# Exploring a nanobody's interface with a TUDOR domain-containing protein

The target is the hypervirulence associated protein TUDOR domain-containing protein from leotiomyceta, possibly just one domain of it.

Target sequence: MSASANTQSNTVVFSKEGDRPYVTPYVHKPTFRVGDPVYLLNSDGSREGPYEIASLPSAGKCTLSSGSGQPIRNGDEIGTDWVESA

Starting nanobody and first template, numbered sequentially like the target: QVQLVETGGGLVQTGGSLRLSCKASGRTSSILATGWFRQAPGKERDFVAKILLVIGRTTYADSVKGRFTISRDNASNMVYLLMNNLKPEDTAVYYCAAGTEPGSSFEEEEDYDYWGQGTQVTVSS

Co-folded model of the target and the binder:
Amino acid sequence: MSASANTQSNTVVFSKEGDRPYVTPYVHKPTFRVGDPVYLLNSDGSREGPYEIASLPSAGKCTLSSGSGQPIRNGDEIGTDWVESA
Amino acid sequence: QVQLVETGGGLVQTGGSLRLSCKASGRTSSILATGWFRQAPGKERDFVAKILLVIGRTTYADSVKGRFTISRDNASNMVYLLMNNLKPEDTAVYYCAAGTEPGSSFEEEEDYDYWGQGTQVTVSS
């Protein structure tokens, strides 16, 4: 199959037909559940963990625990923008 | 100490657009988030939008989603609020604010430590 490298990759103009659509500026936020594995993002962008979502006391807030069940940050509520799925 | 200065306010017709700017100076390395709030006469100061400066995540009040966009340029210590499809209800003094508390959601007035003096936005019908 001499055409393998030639025809597969080079001639395929993928159907990228306007698939960079302008969507509304609203960014879809991830949904978390108790027990979900997460990393805690530090202010410099570095990751801490993995930890688990221990509770979801209100929209946009969570608490975290270690794998041994110890509260992270003394069980303080943490904005969910500071966590990412592990 | 952090100083914040808003610019870009003014008078615009319904359906129009404005871009507000917030310049931070002083001890800016302590800032974790910048937010925009607005206050119409006789009303409470309401949350509009925030951005976490390092990781770039954003949050918007429901009343502005799809119309307003917050962005930042960390190299210049600037945060912007692009306001499209403006309505008379958007008329207010707009304030930028800077927060320093790790882990804060930065969605409430009490989450912010430093405030600008405000810039007036007036949307005429």

All structures and binding outcomes here are computational estimates, and none has been measured.

## 1. What happens when L32Q and G103V are combined?

Computed binding goes down. In the template, Leu32 in the nanobody's CDR1 rests against target Ser43, while Gly103 in CDR3 forms a backbone-to-backbone hydrogen bond with target Gly79. The variant cannot be placed reliably on the target, so its contacts are unknown, and either the polar glutamine or the branched valine could be responsible.

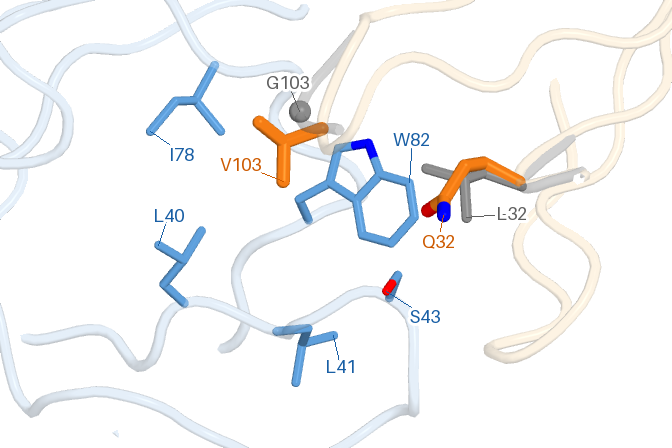
L32Q and G103V laid onto the earlier pose near target Leu40, Ser43, Ile78 and Trp82, with old side chains gray, new ones orange and target residues blue. Here and below, any dashes link polar atoms that lie close in one sampled model; the text follows the consensus of the predictions, so the two can differ.

## 2. Can L52I stand in for the CDR2 leucine?

The swap lowers computed binding. Nanobody Leu52 lies against Asp81 and Trp82 in a short target helix, and with isoleucine the model finds no dependable docking. The two side chains are equally large and similarly hydrophobic, which suggests that the position of the branch matters here.

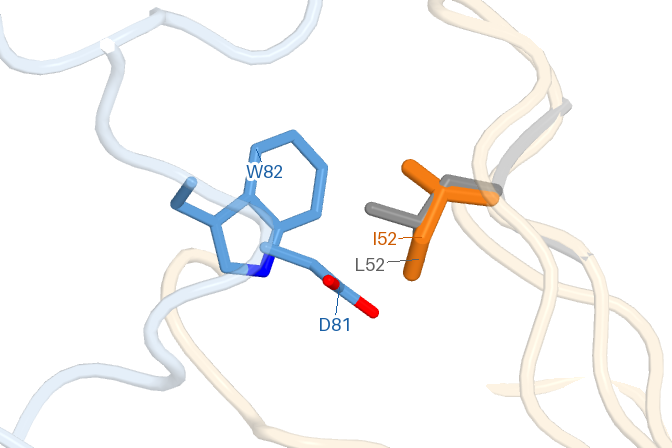
L52I overlaid on the earlier pose beside target Asp81 and Trp82.

## 3. What does S105H do in CDR3?

It brings computed binding down. Nanobody Ser105 only grazes target Lys61 and Gly79, whereas histidine leans on Gly60 and Lys61 and hydrogen bonds to the Gly60 backbone. The nanobody shifts, and its Phe106 settles against target Trp82, but its Thr58 and Thr59 lose their hydrogen bonds to target Lys29. Those losses in CDR2 may outweigh the local gains.

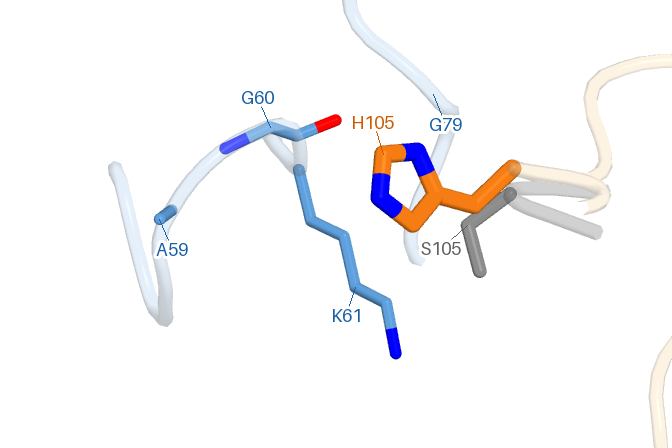
S105H with target Ala59, Gly60, Lys61 and Gly79.

## 4. How does F106M fare?

Computed binding falls sharply. Phe106 in the nanobody's CDR3 makes only glancing contact with target Trp82, yet the methionine variant has no trustworthy placement. So light a contact does not explain the loss, though the rigid ring might help hold CDR3 in shape.

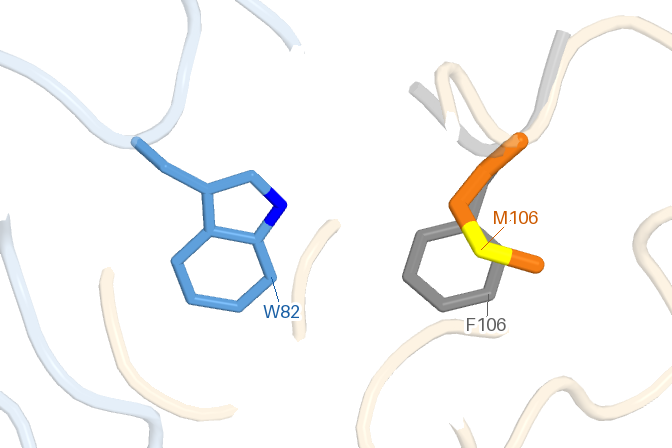
F106M laid onto the earlier pose next to target Trp82.

## 5. What comes of pairing T59F with G103D?

The pair sends computed binding far down and leaves the docking uncertain. Phenylalanine lacks the hydroxyl that lets CDR2 Thr59 hydrogen bond to target Lys29 and Asp81. Aspartate adds a charge where nanobody Gly103 meets the backbone of target Gly79. Either could be costly, and this variant cannot separate them.

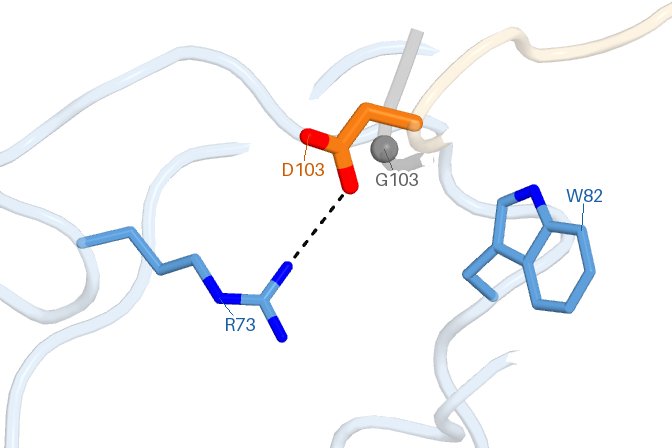
G103D with target Arg73 and Trp82.

## 6. How do L52V and S104D work together?

Computed binding drops steeply, and no convincing complex emerges. Valine shortens the nanobody side chain that meets target Asp81 and Trp82. CDR3 Ser104 has a backbone hydrogen bond with that same tryptophan, so an aspartate there may bring unwelcome negative charge near target Asp81. Neither effect is isolated.

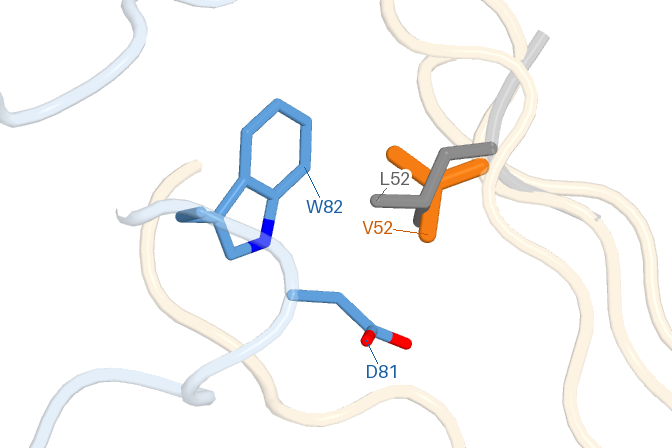
L52V superimposed on the earlier pose by target Asp81 and Trp82.

## 7. What is the effect of V54H with F106W?

There is a large fall in computed binding. In the template, CDR2 Val54 sits against Asp44 in a target loop, and CDR3 Phe106 brushes target Trp82. Both replacements are bulkier, so crowding is plausible, but the variant's position is too uncertain to show a clash at either site.

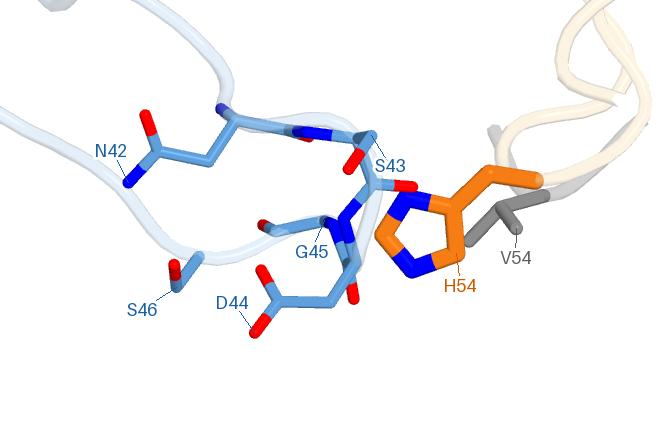
V54H laid onto the earlier pose along the target stretch from Asn42 to Ser46.

## 8. What does a positive charge from L52K do?

Computed binding goes down heavily, with no reliable docking. A lysine might seem a natural partner for target Asp81, but nanobody Lys50 already forms a salt bridge with it. Leu52 also covers part of target Trp82, and a flexible, charged chain is probably a poor substitute for that compact hydrophobic surface.

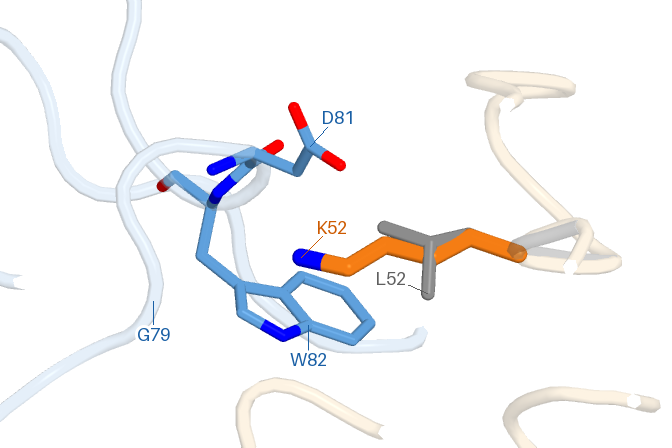
L52K overlaid on the earlier pose near target Gly79, Asp81 and Trp82.

## 9. Where do L32Y and S105E take the design?

They take computed binding much lower. Tyrosine puts a large ring where nanobody Leu32 meets target Ser43. Glutamate replaces nanobody Ser105 near target Lys61 and could in principle pair with it, but the model gives no credible arrangement in which to check. The loss cannot be assigned to one mutation.

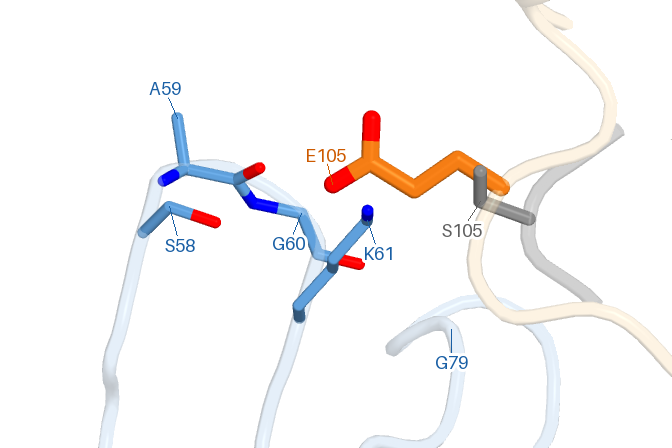
S105E laid onto the earlier pose near target Ser58, Ala59, Gly60, Lys61 and Gly79.

## 10. What happens with G103I alone?

Computed binding declines. The nanobody's new isoleucine keeps the backbone hydrogen bond with target Gly79 and adds contact with target Arg73 and Ile78. The pose moves, bringing nanobody Ser105 against target Lys61. These added contacts do not explain the decline, although branching close to the backbone could strain a loop position that held glycine.

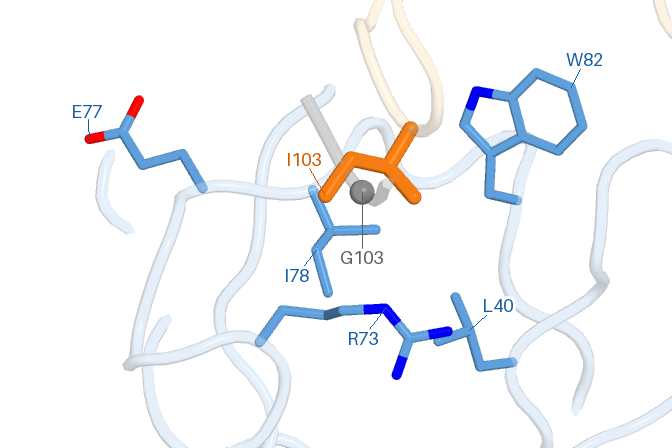
G103I among target Leu40, Arg73, Glu77, Ile78 and Trp82.

## 11. What does L32V change in CDR1?

Computed binding goes up, and this variant becomes the template. Where nanobody Leu32 touched target Ser43, valine meets target Trp82. The nanobody repositions, and Pro102 in its CDR3 now lies against both of those target residues. A smaller hydrophobic side chain seems to let CDR1 and CDR3 close in around the tryptophan.

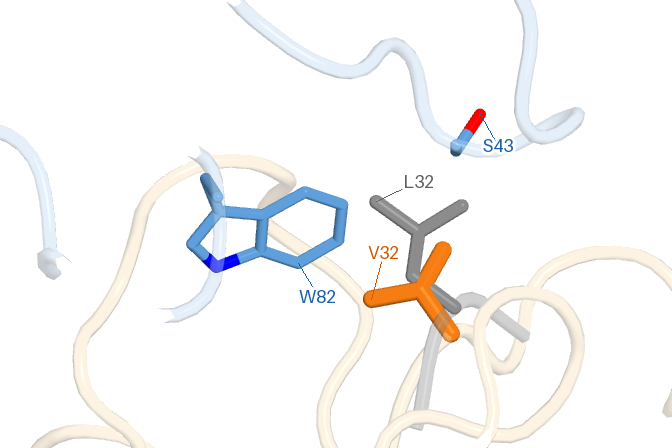
L32V with target Ser43 and Trp82.

## 12. What if L52V and V54L exchange two CDR2 side chains?

The exchange cuts computed binding severely, and the docking becomes unreliable. Overall composition is unchanged, but the nanobody now offers a shorter side chain to target Asp81 and Trp82 and a longer one to target Asp44. Local fit apparently matters more than total hydrophobicity, though each mutation's share is unknown.

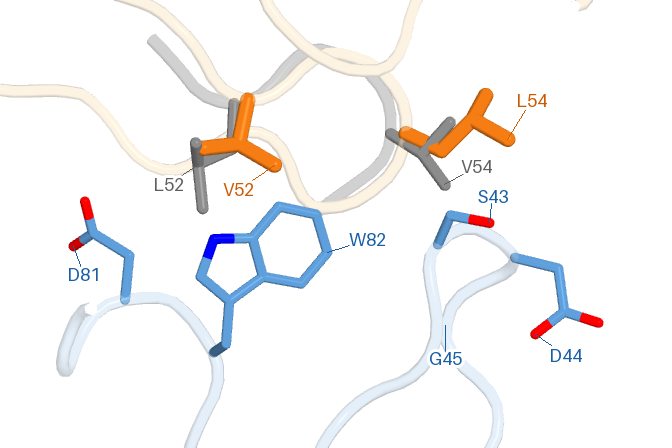
L52V and V54L with target Ser43, Asp44, Gly45, Asp81 and Trp82.

## 13. How much difference does T59N make?

Computed binding stays about level, so the template is unchanged. Nanobody Thr59 hydrogen bonds to target Lys29 and Asp81, while asparagine, in a shifted pose, only skims them. Those particular bonds appear dispensable, at least when another small polar residue occupies the position.

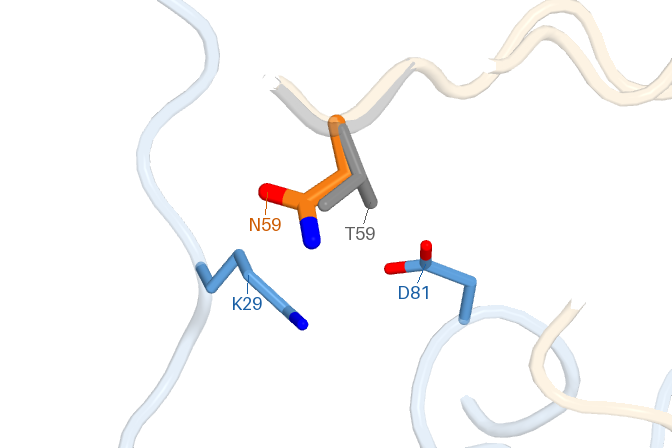
T59N near target Lys29 and Asp81, with the old nanobody laid onto the new pose.

## 14. What follows from F106G?

Computed binding goes down. In the current template, nanobody Phe106 rests against target Trp82, but glycine keeps no steady contact with the target. The pose also shifts, and nanobody Thr59 loses its hydrogen bond to target Lys29. Together with the methionine result, this suggests that the phenyl ring supports the interface, perhaps partly by steadying CDR3.

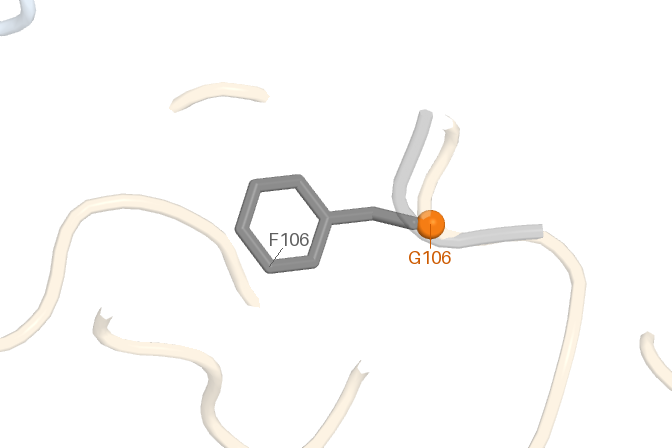
F106G with the old nanobody laid onto the new pose and no target residue close enough to be drawn.

## 15. What happens when T59N is joined by S105Y?

Together they raise computed binding, and both pass into the template. As the pose adjusts, nanobody Asn59 lies against target Lys29 without the threonine's hydrogen bonds. Nanobody Tyr105 replaces serine's faint contact with a ring laid against target Gly60 and Lys61.

T59N alone made little difference, so tyrosine is the likelier source of the gain, although the two may cooperate. Histidine reached the same loop on the earlier template and lowered computed binding, so ring type or the surrounding pose probably matters too.

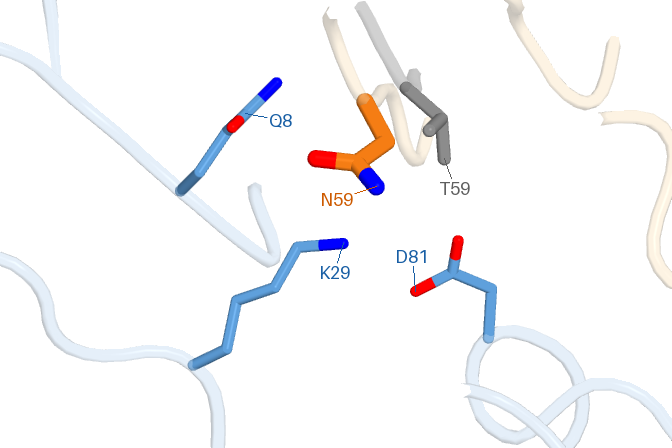
T59N with target Gln8, Lys29 and Asp81.

## 16. How does the interface respond to G103F?

Computed binding rises, making this variant the template. Nanobody Phe103 preserves the backbone hydrogen bond with target Gly79 and reaches target Leu40, Asn42, Arg73, Ile78 and Trp82. Nanobody Lys50 gains close contact with target Asp81, while nanobody Pro102 loses a backbone hydrogen bond to target Arg73.

The flat ring seems to fill a largely hydrophobic recess that glycine left empty. Isoleucine contacted only part of it and branches nearer the backbone, which may explain the contrast, though it was tried on an earlier template.

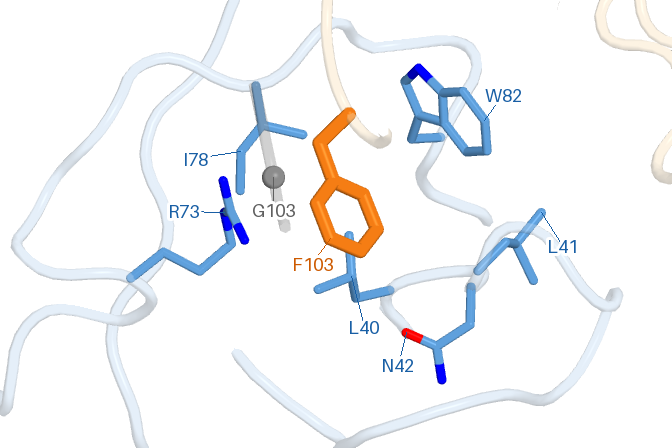
G103F surrounded by target Leu40, Leu41, Asn42, Arg73, Ile78 and Trp82.

## 17. Does ring size matter in Y105W?

Computed binding is essentially unchanged, and the template keeps tyrosine. Nanobody Trp105 lies against target Gly60 and Lys61 just as Tyr105 does. The larger ring finds no new partners, suggesting that tyrosine already covers the useful surface of this loop.

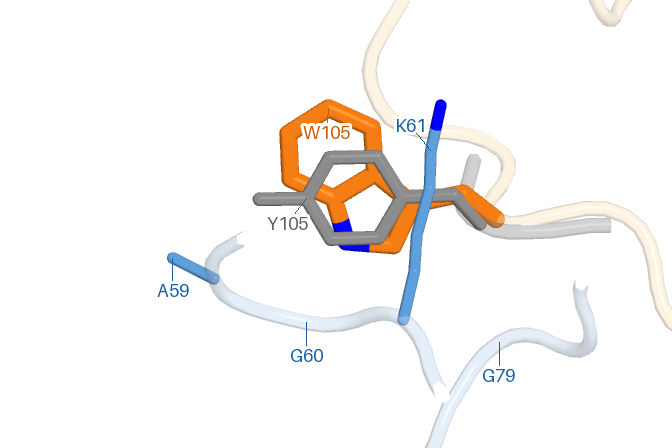
Y105W beside target Ala59, Gly60, Lys61 and Gly79.

## 18. What do L52P and T58Y do to CDR2?

Computed binding plunges. Nanobody Pro52 has no lasting target contact where leucine met Asp81 and Trp82. Nanobody Tyr58 merely brushes target Asp19, and the threonine's backbone hydrogen bond to target Lys29 is gone.

In the shifted pose, nanobody Val32, Lys50 and Val54 lose packing against target Ser43, Asp81 and Asp44, respectively. Nanobody Val54 moves to target Ser43, nanobody Arg57 gains a salt bridge with target Asp81, and nanobody Pro102 meets target Trp82, but these evidently do not compensate. Proline may distort CDR2, although the two mutations are not tested separately.

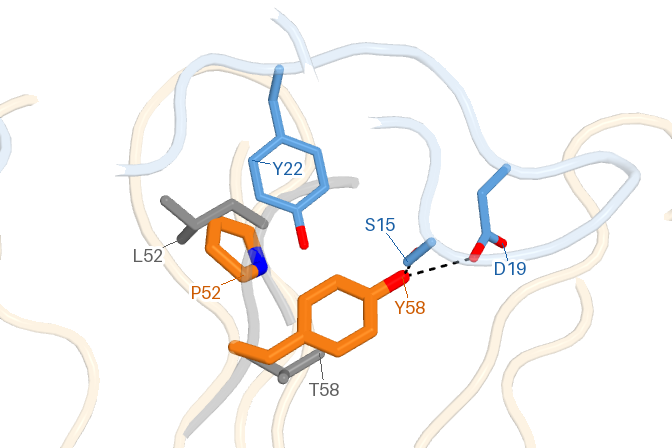
L52P and T58Y with target Ser15, Asp19 and Tyr22, the old nanobody laid onto the new pose.

## What does this target want from a binder?

The best design is variant 16, which carries L32V, T59N, G103F and S105Y. Its computed binding is far above that of the start, and its interface is predicted with confidence.

Final sequence: QVQLVETGGGLVQTGGSLRLSCKASGRTSSIVATGWFRQAPGKERDFVAKILLVIGRTNYADSVKGRFTISRDNASNMVYLLMNNLKPEDTAVYYCAAGTEPFSYFEEEEDYDYWGQGTQVTVSS

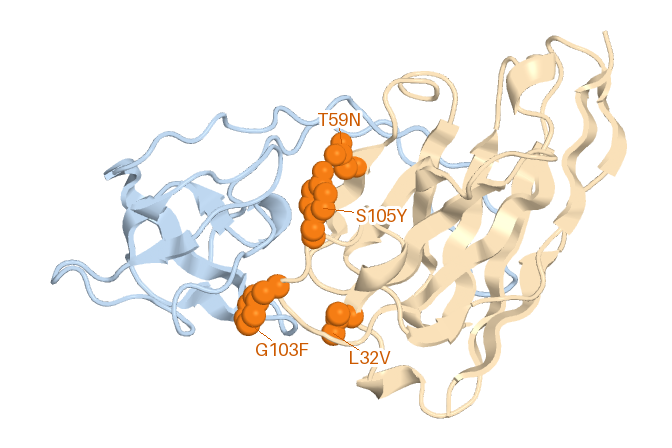
The whole final complex, with the target pale blue, the nanobody pale orange and side chains that differ from the start as orange spheres.

The predictions favor well-fitted hydrophobic side chains around target Trp82. The nanobody supplies a small Val32, Leu52, Ile55, and the rings of Phe103 and Phe106, with Phe103 also reaching the recess by target Leu40 and Ile78. The target's Gly60 and Lys61 loop suits tyrosine or tryptophan at nanobody position 105.

Polar contacts frame this core in the model. Nanobody Lys50 and Arg57 engage target Asp81, while nanobody Glu101 and Glu108 form salt bridges with target Arg73 and Lys61, respectively. The backbones of nanobody Thr58, Phe103 and Ser104 hydrogen bond to target Lys29, Gly79 and Trp82, in that order. Nanobody position 59 accepts threonine or asparagine. Nanobody Glu107 remains close to the like-charged target Asp81, a possible weakness that no variant tests.

The predictions argue against replacing the nanobody's Leu52 or Phe106, even with other hydrophobic residues, and against isoleucine at 103 or histidine at 105 in the starting design. Added acidic residues at nanobody positions 103 to 105 and larger residues at 32 or 54 also accompany lower computed binding, but only in paired mutations, so those warnings are less certain.